The binder covered a surface of a bacterial single-stranded DNA-binding protein formed mainly by β-strands and edged by loops, where arginines lay among aromatic, aliphatic and polar side chains. Every structure and binding outcome described here came from computation, not from experiment.

Target sequence: MARSSANITVKGNNVIDVELRYANSGTAMLRLRLAVERWKRNGEDWEKTQTSFVNCQLWGDLAEQTSTIVQKGMRCQVEGRLEERSWEDATTGDTRYAMQVVADDVFIPVEDIESMVRVQRGDKSQAKPQQSSAPAASAPAGDPFDEELDF

Starting binder: GYDDYDEEEELEEIEEILDFYMVMFLNYNENSGEDPDFLSKEEQIDIIQWVGDDLDFSEEQVEQLIEKVKNSDDSDKTSFEKLRDRILAVAQ

Backbone model:
């Protein structure tokens, strides 16, 4: 039972190629790396002082759906849980650490969208809206979130 | 000196990117039931391509690394750390 959590919202530009992969279990997985810029005022001008990078892990239907929309360079917002991963470096014996955000949702700023087609529930024989090379088939069935839209 | 400081910052950035891909493989192996310490040749080539793009390696640098993997002994599985060391050697 988890007695704590670190929930985080990260808005930035994805700086890596979007590569959808499937584990041997069949679970879809996708990673994003968001560049988050910090600015400060310098007189009457603004000056970028720092860029931070946040690594995001996406699973399942979210990974598949995101892979059809988000590309390298695109701005998006990720909401999820902050986690630390650790492993032992086999060469040095040192313990290494890296942070990641396990995503619950991904959002695209509406100002970056010229048009969209709303997903229709209940007719999976129709082609989904595609902006680039989207997957031809949906993820494995059974995602309860797909069943909650009533239109 | 200055040169040592600048070189150390560059190496830290490269290692951070490589750690990003290590976490990707930890996630993959945990969901697949595979041995997390070993990479197939196909996996090594995938990582080389992704890292090469992220670090802006030339096509020649990427082909050099891929050729080394293809010509290796099939019985000589490579951990991620060995692959990282090969990539760092090309980046310097």
């Amino acid at each position: 039972m988890a007695r704590s959590s670190a929930n985080i919202t990260v808005k930035g530009n994805n700086v890596i190629d979007v590569e959808l992969r499937y584990a041997n279990s069949g679970t879809a997985m996708l990673r994003l790396r968001l560049a988050v810029e910090r600015w400060k005022r310098n007189g009457e001008d603004w000056e970028k002082t720092q860029t931070s990078f946040v690594n995001c892990q996406l699973w399942g239907d979210l990974a598949e759906q995101t892979s059809t929309i988000v590309q390298k360079g695109m701005r998006c917002q990720v909401e999820g849980r902050l986690e630390e991963r650790s492993w032992e470096d086999a060469t040095t014996g040192d313990t290494r650490y890296a942070m990641q955000v396990v995503a619950d949702d991904v959002f695209i700023p509406v100002e970056d969208i010229e048009s969209m087609v709303r997903v229709q529930r209940g007719d999976k024989s129709q082609a989904k809206p595609q902006q680039s090379s989207a997957p031809a088939a949906s993820a494995p069935a059974g995602d309860p979130f797909d069943e909650e839209l009533d239109f | 000196g200055y040169d040592d400081y600048d070189e150390e910052e560059e190496l830290e950035e490269i290692e951070e990117i490589l750690d990003f891909y290590m976490v990707m493989f930890l996630n993959y192996n945990e969901n697949s039931g595979e041995d997390p310490d070993f990479l197939s040749k196909e996996e090594q080539i995938d990582i080389i391509q992704w890292v090469g793009d992220d670090l802006d390696f030339s096509e020649e640098q990427v082909e050099q690394l891929i050729e080394k993997v293809k010509n290796s002994d099939d019985s000589d599985k490579t951990s991620f750390e060995k692959l990282r060391d090969r990539i760092l050697a090309v980046a310097q």

In the starting model, the binder's first helix made most of the contacts, running from target R33 and R31 toward W59 and W87. Its second helix lay by target R21, and its fourth by D89. Each variant was made from, and compared with, the best design so far, called the template.

## Variant 1

N27T+D46Y+E81R was predicted to destabilize the complex. Binder N27 had hydrogen-bonded to target Q57, R85 and Q100, D46 had formed a salt bridge with target R21, and E81 had sat near the like-charged target D89. No reliable pose emerged. Losing the polar links may have outweighed any relief of repulsion, but the edits could not be judged separately.

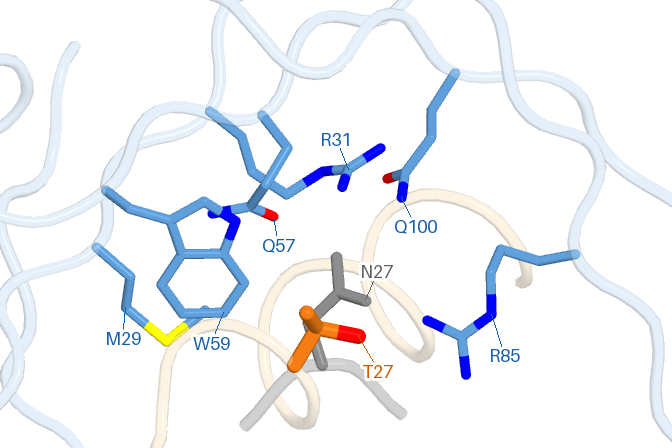
N27T on the template's pose near target Q57, R85 and Q100, with the old side chain gray, the new one orange and target residues blue. These views use one predicted model apiece and draw its polar contacts as dashes; the text goes by what most predictions agree on, which may be fewer bonds.

## Variant 2

For F20Y+L26M+E34I, the predicted effect was negative. Binder F20 had rested against target I16, R31 and N55, and L26 against target R85 and W87, while E34 had hydrogen-bonded to target N24. Isoleucine cannot make that side-chain bond, although the uncertain pose left any of the edits a possible cause.

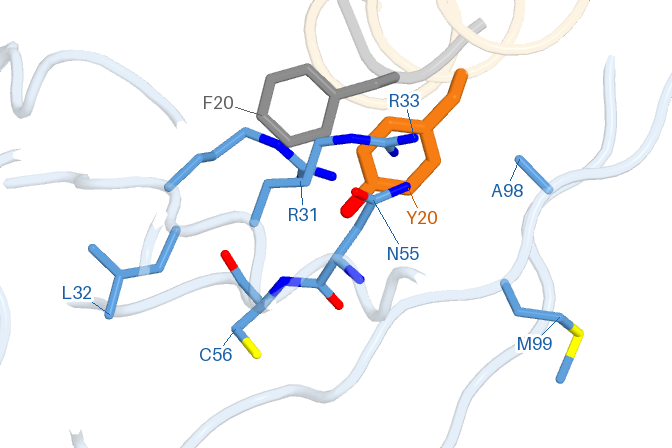
F20Y overlaid on the template's pose near target R31, R33 and N55.

## Variant 3

S32P was predicted to destabilize the complex. Binder S32, at the end of the first helix, had hydrogen-bonded to the backbone of target N24. Proline lacks both a hydroxyl and a backbone NH, so it plausibly removed that bond and strained the helix. The model could not place this variant with confidence.

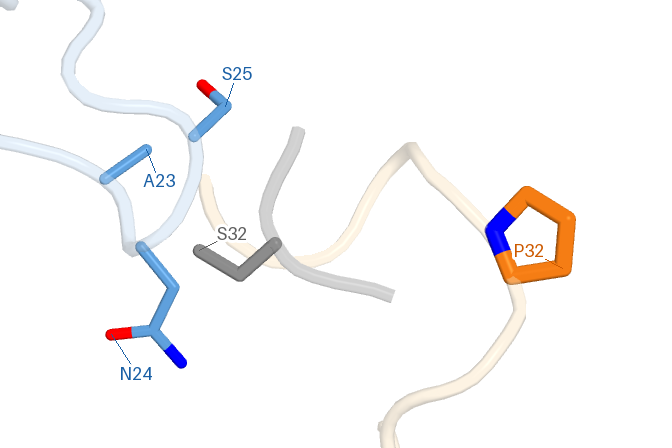
S32P overlaid on the template's pose beside target A23, N24 and S25.

## Variant 4

E16D+E42D+D85S was predicted to stabilize the complex. In the first helix, E16 had paired with target R33; the shorter D16 formed salt bridges with both target R31 and R33 and hydrogen-bonded to N55. Binder positions 42 and 85 only grazed the target, at N24 and T91. Elsewhere, binder E81 gained a hydrogen bond to target W87, while V23 lost its contact with that tryptophan and R84 its salt bridge with target D89.

An aspartate shared between arginines seemed the likeliest source of the gain, though no variant isolated it. All three edits entered the template, in which several neighbouring contacts had also rearranged.

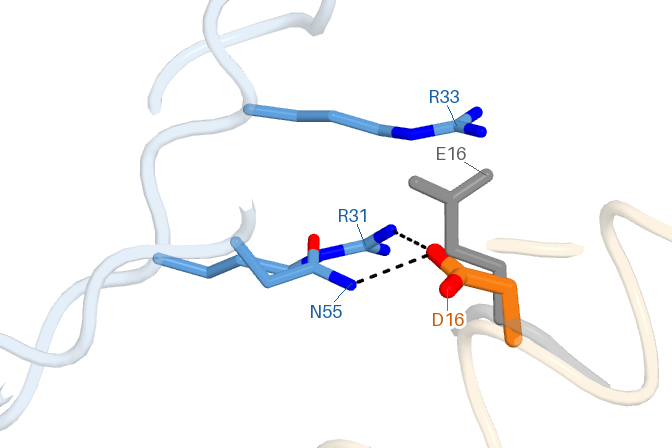
E16D with target R31, R33 and N55, the old binder overlaid on the new pose.

## Variant 5

The predicted effect of F20Q+Y28S+R84D was strongly negative. Binder F20 now lay against target R31, N55, C56, Q57 and Q100, Y28 met target W59 and S25, and R84 touched the like-charged target R96. No dependable pose was found. Removing both aromatic rings probably cost more packing than the charge reversal could repay.

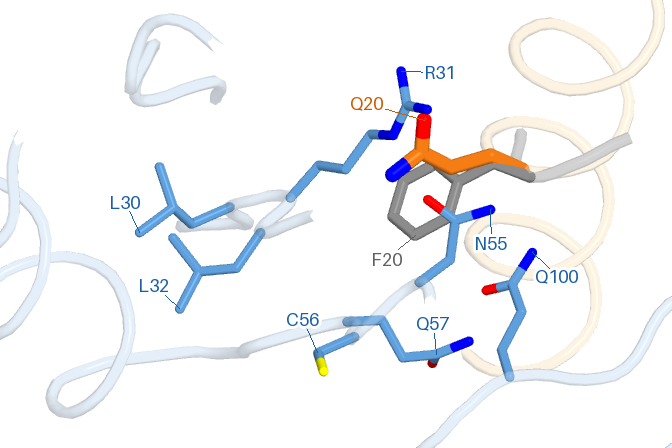
F20Q overlaid on the template's pose among target R31, N55, C56, Q57 and Q100.

## Variant 6

D46E was predicted to destabilize the complex greatly. In this template, D46 of the second helix only brushed target A23 and N24. The edit kept the charge and added a methylene, yet the pose became uncertain, a result that such light contacts did not explain.

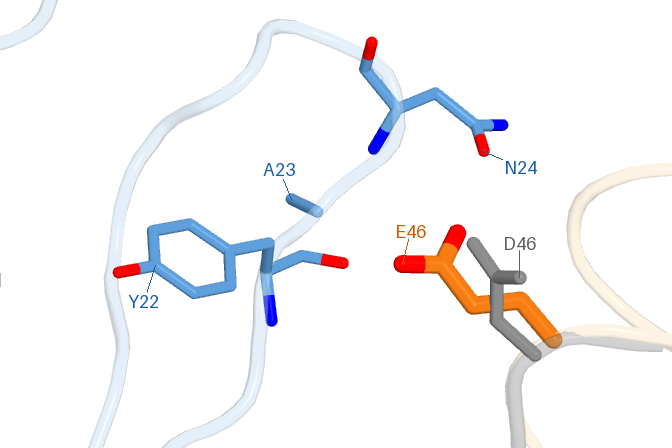
D46E overlaid on the template's pose near target Y22, A23 and N24.

## Variant 7

W50Q had a large negative predicted effect. From the second helix, W50 had covered target R21, Y22, A23 and M29. Glutamine is smaller and more polar than tryptophan and presumably could not cover the same patch; no convincing pose remained.

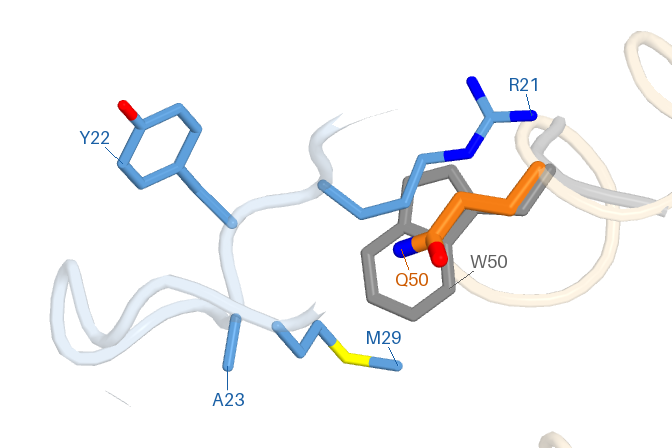
W50Q overlaid on the template's pose against target R21, Y22, A23 and M29.

## Variant 8

With D46H, the predicted effect was again strongly negative, and the binder's placement was unresolved. A largely neutral ring thus fared poorly beside target A23 and N24, as the longer acid had. This suggested that the small size of aspartate mattered, though its faint contacts gave no clear reason.

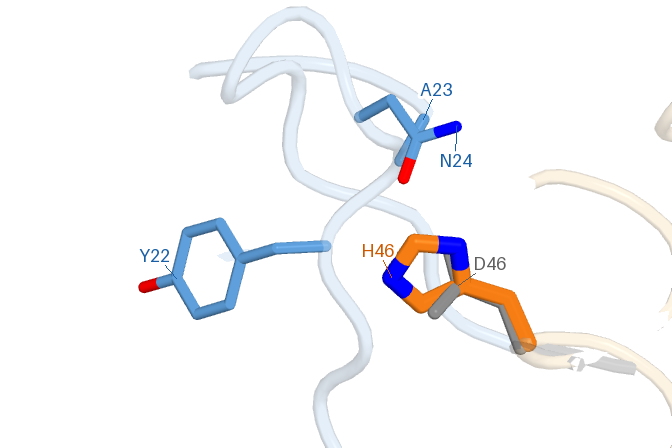
D46H overlaid on the template's pose near target Y22, A23 and N24.

## Variant 9

D53K was predicted to destabilize the complex severely. Binder D53, in the second helix, had formed a salt bridge with target R21 while lying near the acidic target E19. Lysine might have suited E19, but no reliable pose resulted, suggesting that pairing with the arginine mattered more.

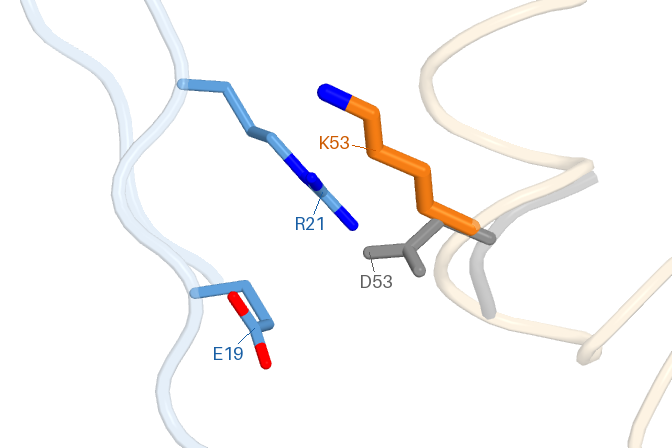
D53K overlaid on the template's pose near target E19 and R21.

## Variant 10

Y21F brought a strongly negative predicted effect. Binder Y21 had leaned on target M29, which phenylalanine should also be able to do. That contact did not explain why removing only a hydroxyl left the model without a trustworthy pose.

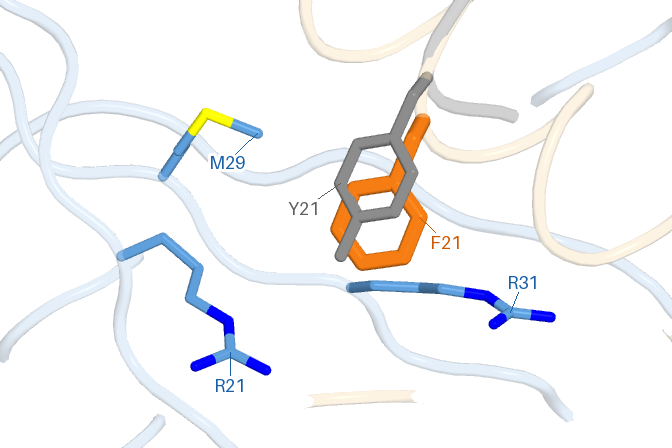
Y21F overlaid on the template's pose near target R21, M29 and R31.

## Variant 11

D42Y+R84G+S85T was predicted to destabilize the complex markedly. Binder D42 and S85 had scarcely reached target N24 and T91, while R84 had lain against target R96. The pose was unresolved. Glycine could have loosened the fourth helix, or tyrosine crowded the target loop, but neither idea was tested alone.

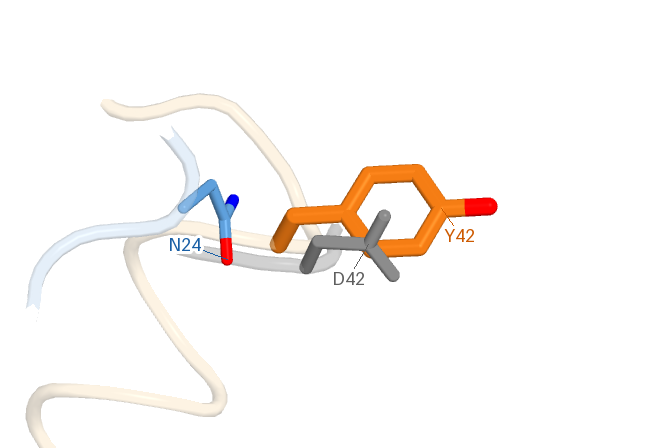
D42Y overlaid on the template's pose beside target N24.

## Variant 12

For F20M+Y21Q+D42N, the predicted effect was large and negative, with no secure pose. The edits removed the binder's adjacent rings, which had covered the target around Q57 and M29, and neutralized an acid near target N24. Flexible side chains may have replaced the flat rings poorly, although the individual contributions remained unknown.

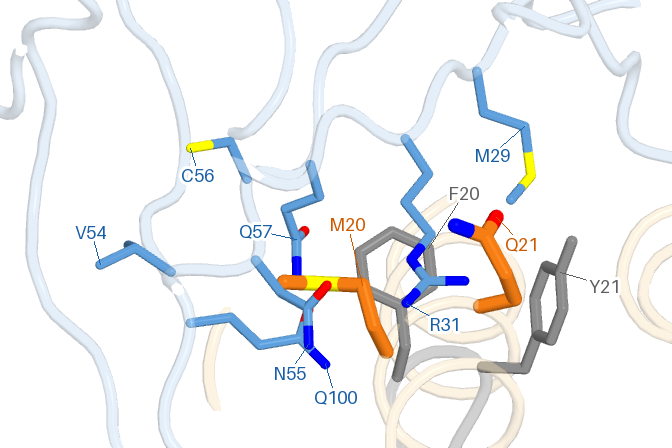
F20M+Y21Q overlaid on the template's pose near target M29, R31, N55, Q57 and Q100.

## Variant 13

M24S was predicted to stabilize the complex greatly. In the middle of the first helix, M24 had pressed against target M29, Q57 and W59. Serine kept the contact with Q57 and added a hydrogen bond to target Q100. Binder E15 gained a salt bridge with target R96, though it also neared the acidic D89, and binder F25 reached target A23. Hydrogen bonds from binder N27 to target E83 and from Y28 to target S25 were lost.

The small polar side chain probably let the helix settle more favorably against the target's glutamines. M24S was carried into the template.

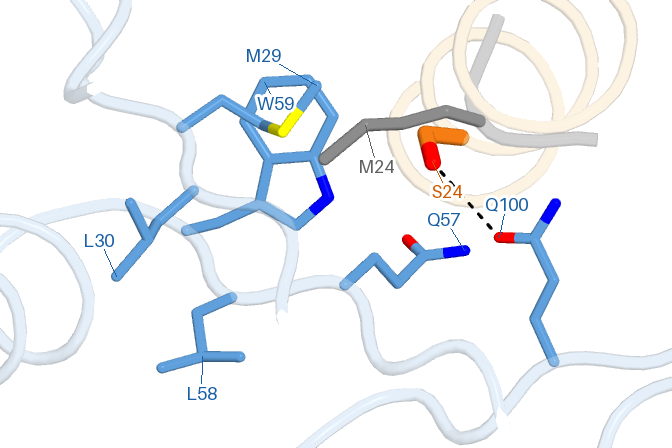
M24S with target M29, Q57, W59 and Q100.

## Variant 14

The predicted effect of F20E was strongly negative. Binder F20 had nestled among target M29, R31, N55, C56, Q57 and Q100. Despite the nearby arginine, glutamate yielded no credible pose, which implied that this site needed nonpolar packing more than a complementary charge.

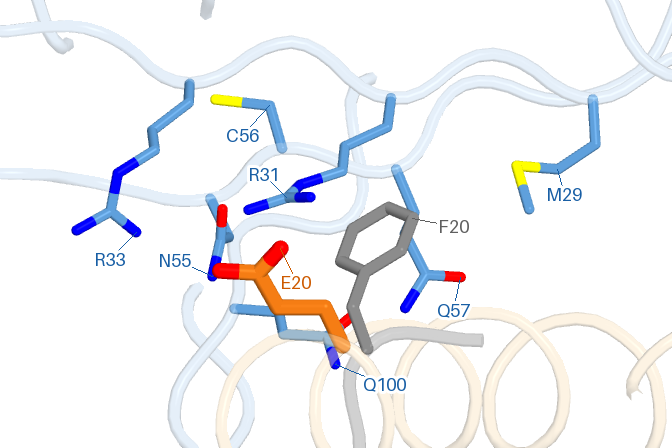
F20E overlaid on the template's pose among target M29, R31, N55, Q57 and Q100.

## Variant 15

D19L was predicted to destabilize the complex. In the first helix, D19 had touched target W87 and formed a salt bridge with target R96. Leucine kept only the W87 contact, and binder D16 also lost its salt bridges with target R31 and R33. The aspartate therefore appeared to help position this stretch of helix.

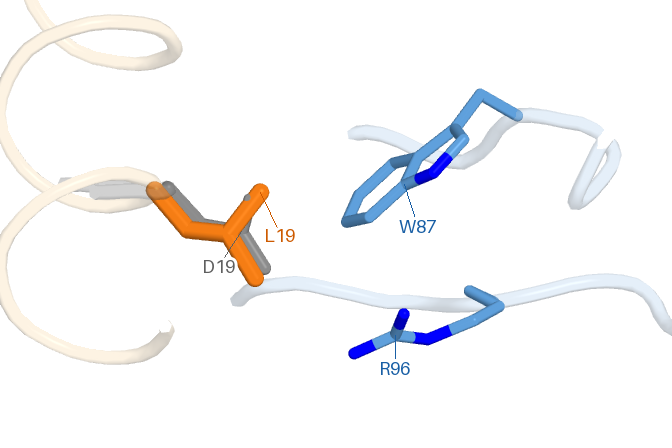
D19L with target W87 and R96.

## Variant 16

F25N+L26M+D54N had a strongly negative predicted effect. Binder F25 had contacted target A23 and W59, L26 had rested on target R85, and D54 had paired with target R21. The binder could no longer be placed reliably, perhaps because a ring and a salt bridge were removed together.

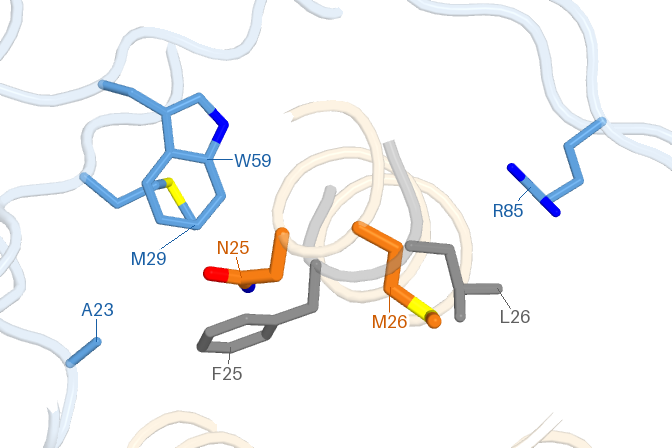
F25N+L26M overlaid on the template's pose near target A23, M29, W59 and R85.

## Variant 17

F20Y alone was predicted to destabilize the complex substantially. Tyrosine still touched target M29, R31 and Q57, but lost the contacts F20 had made with N55, C56 and Q100, including a backbone hydrogen bond to Q100. Farther away, binder P36 and D37 released target R85, and Y28 left target T27. The site seemed to accommodate the added hydroxyl poorly, consistent with the earlier variant containing this edit.

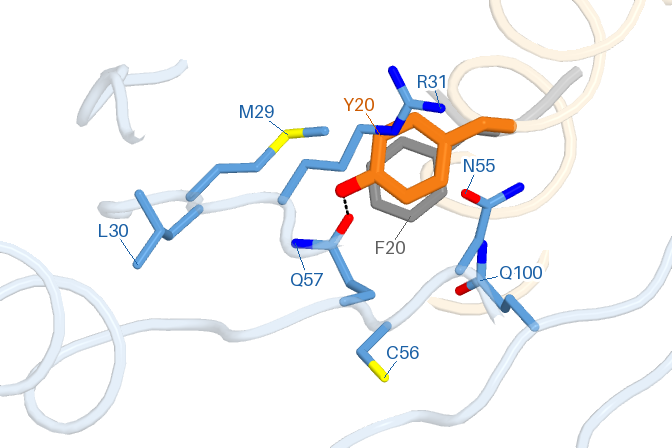
F20Y among target M29, R31, N55, C56, Q57 and Q100.

## Variant 18

For F25T+L26D+D53Y, the predicted effect was large and negative. The edits replaced the binder's ring against target A23 and W59, its leucine against target R85, and an acid paired with target R21. No firm pose emerged. Aspartate could in principle have paired with R85, but lost packing and the lost R21 salt bridge may have dominated.

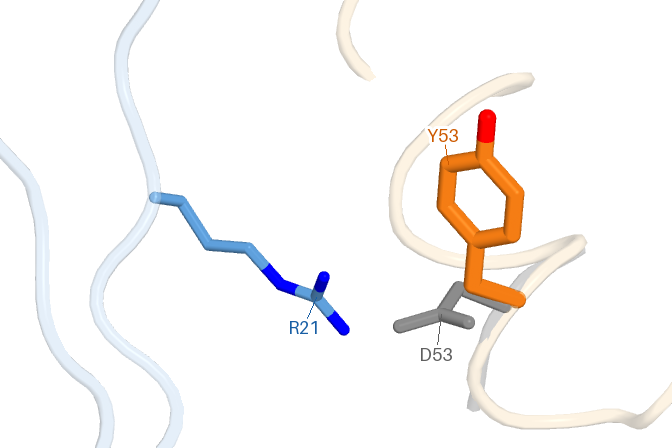
D53Y overlaid on the template's pose beside target R21.

## The resulting design

The best design overall was variant 13, carrying E16D+M24S+E42D+D85S. Its interface was modelled with confidence, and it was predicted to form a far more stable complex than the starting binder.

Final binder: GYDDYDEEEELEEIEDILDFYMVSFLNYNENSGEDPDFLSKDEQIDIIQWVGDDLDFSEEQVEQLIEKVKNSDDSDKTSFEKLRSRILAVAQ

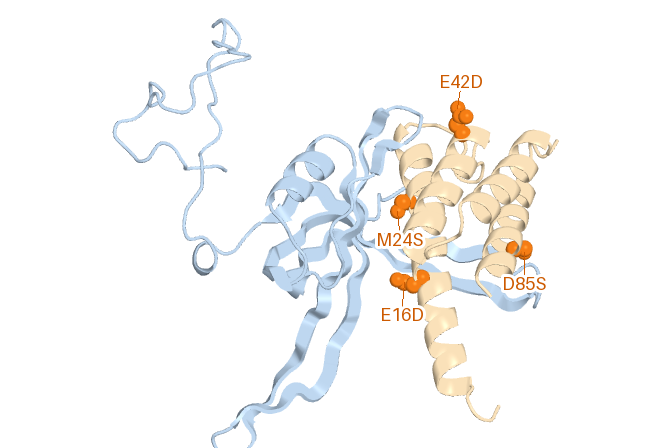
The final complex, with the target pale blue, the binder pale orange and side chains differing from the start as orange spheres.

## What the target favored

The predictions favored an aromatic center surrounded by acids facing the target's arginines. On the binder's first helix, position 20 preferred phenylalanine against target M29, R31, the N55 to Q57 strand and Q100, while position 24 preferred a small serine able to hydrogen-bond to Q100. On the second helix, W50 covered target R21 to A23 and M29. Binder F25 and Y28 packed on target W59, although both were changed only alongside other edits.

Around this center, the models supported binder D19 facing target R96 and D53 facing target R21. Less directly, they supported D16 between target R31 and R33, D54 by R21, and E30 and D37 by R85. Binder Y21 and D46 were also best retained, for reasons the contacts left unclear.

The predictions argued against polar or charged replacements for binder F20 and W50, including even tyrosine at position 20. They also disfavored methionine at 24, proline at 32, larger side chains at 46, and removing or reversing the negative charge at 19 or 53.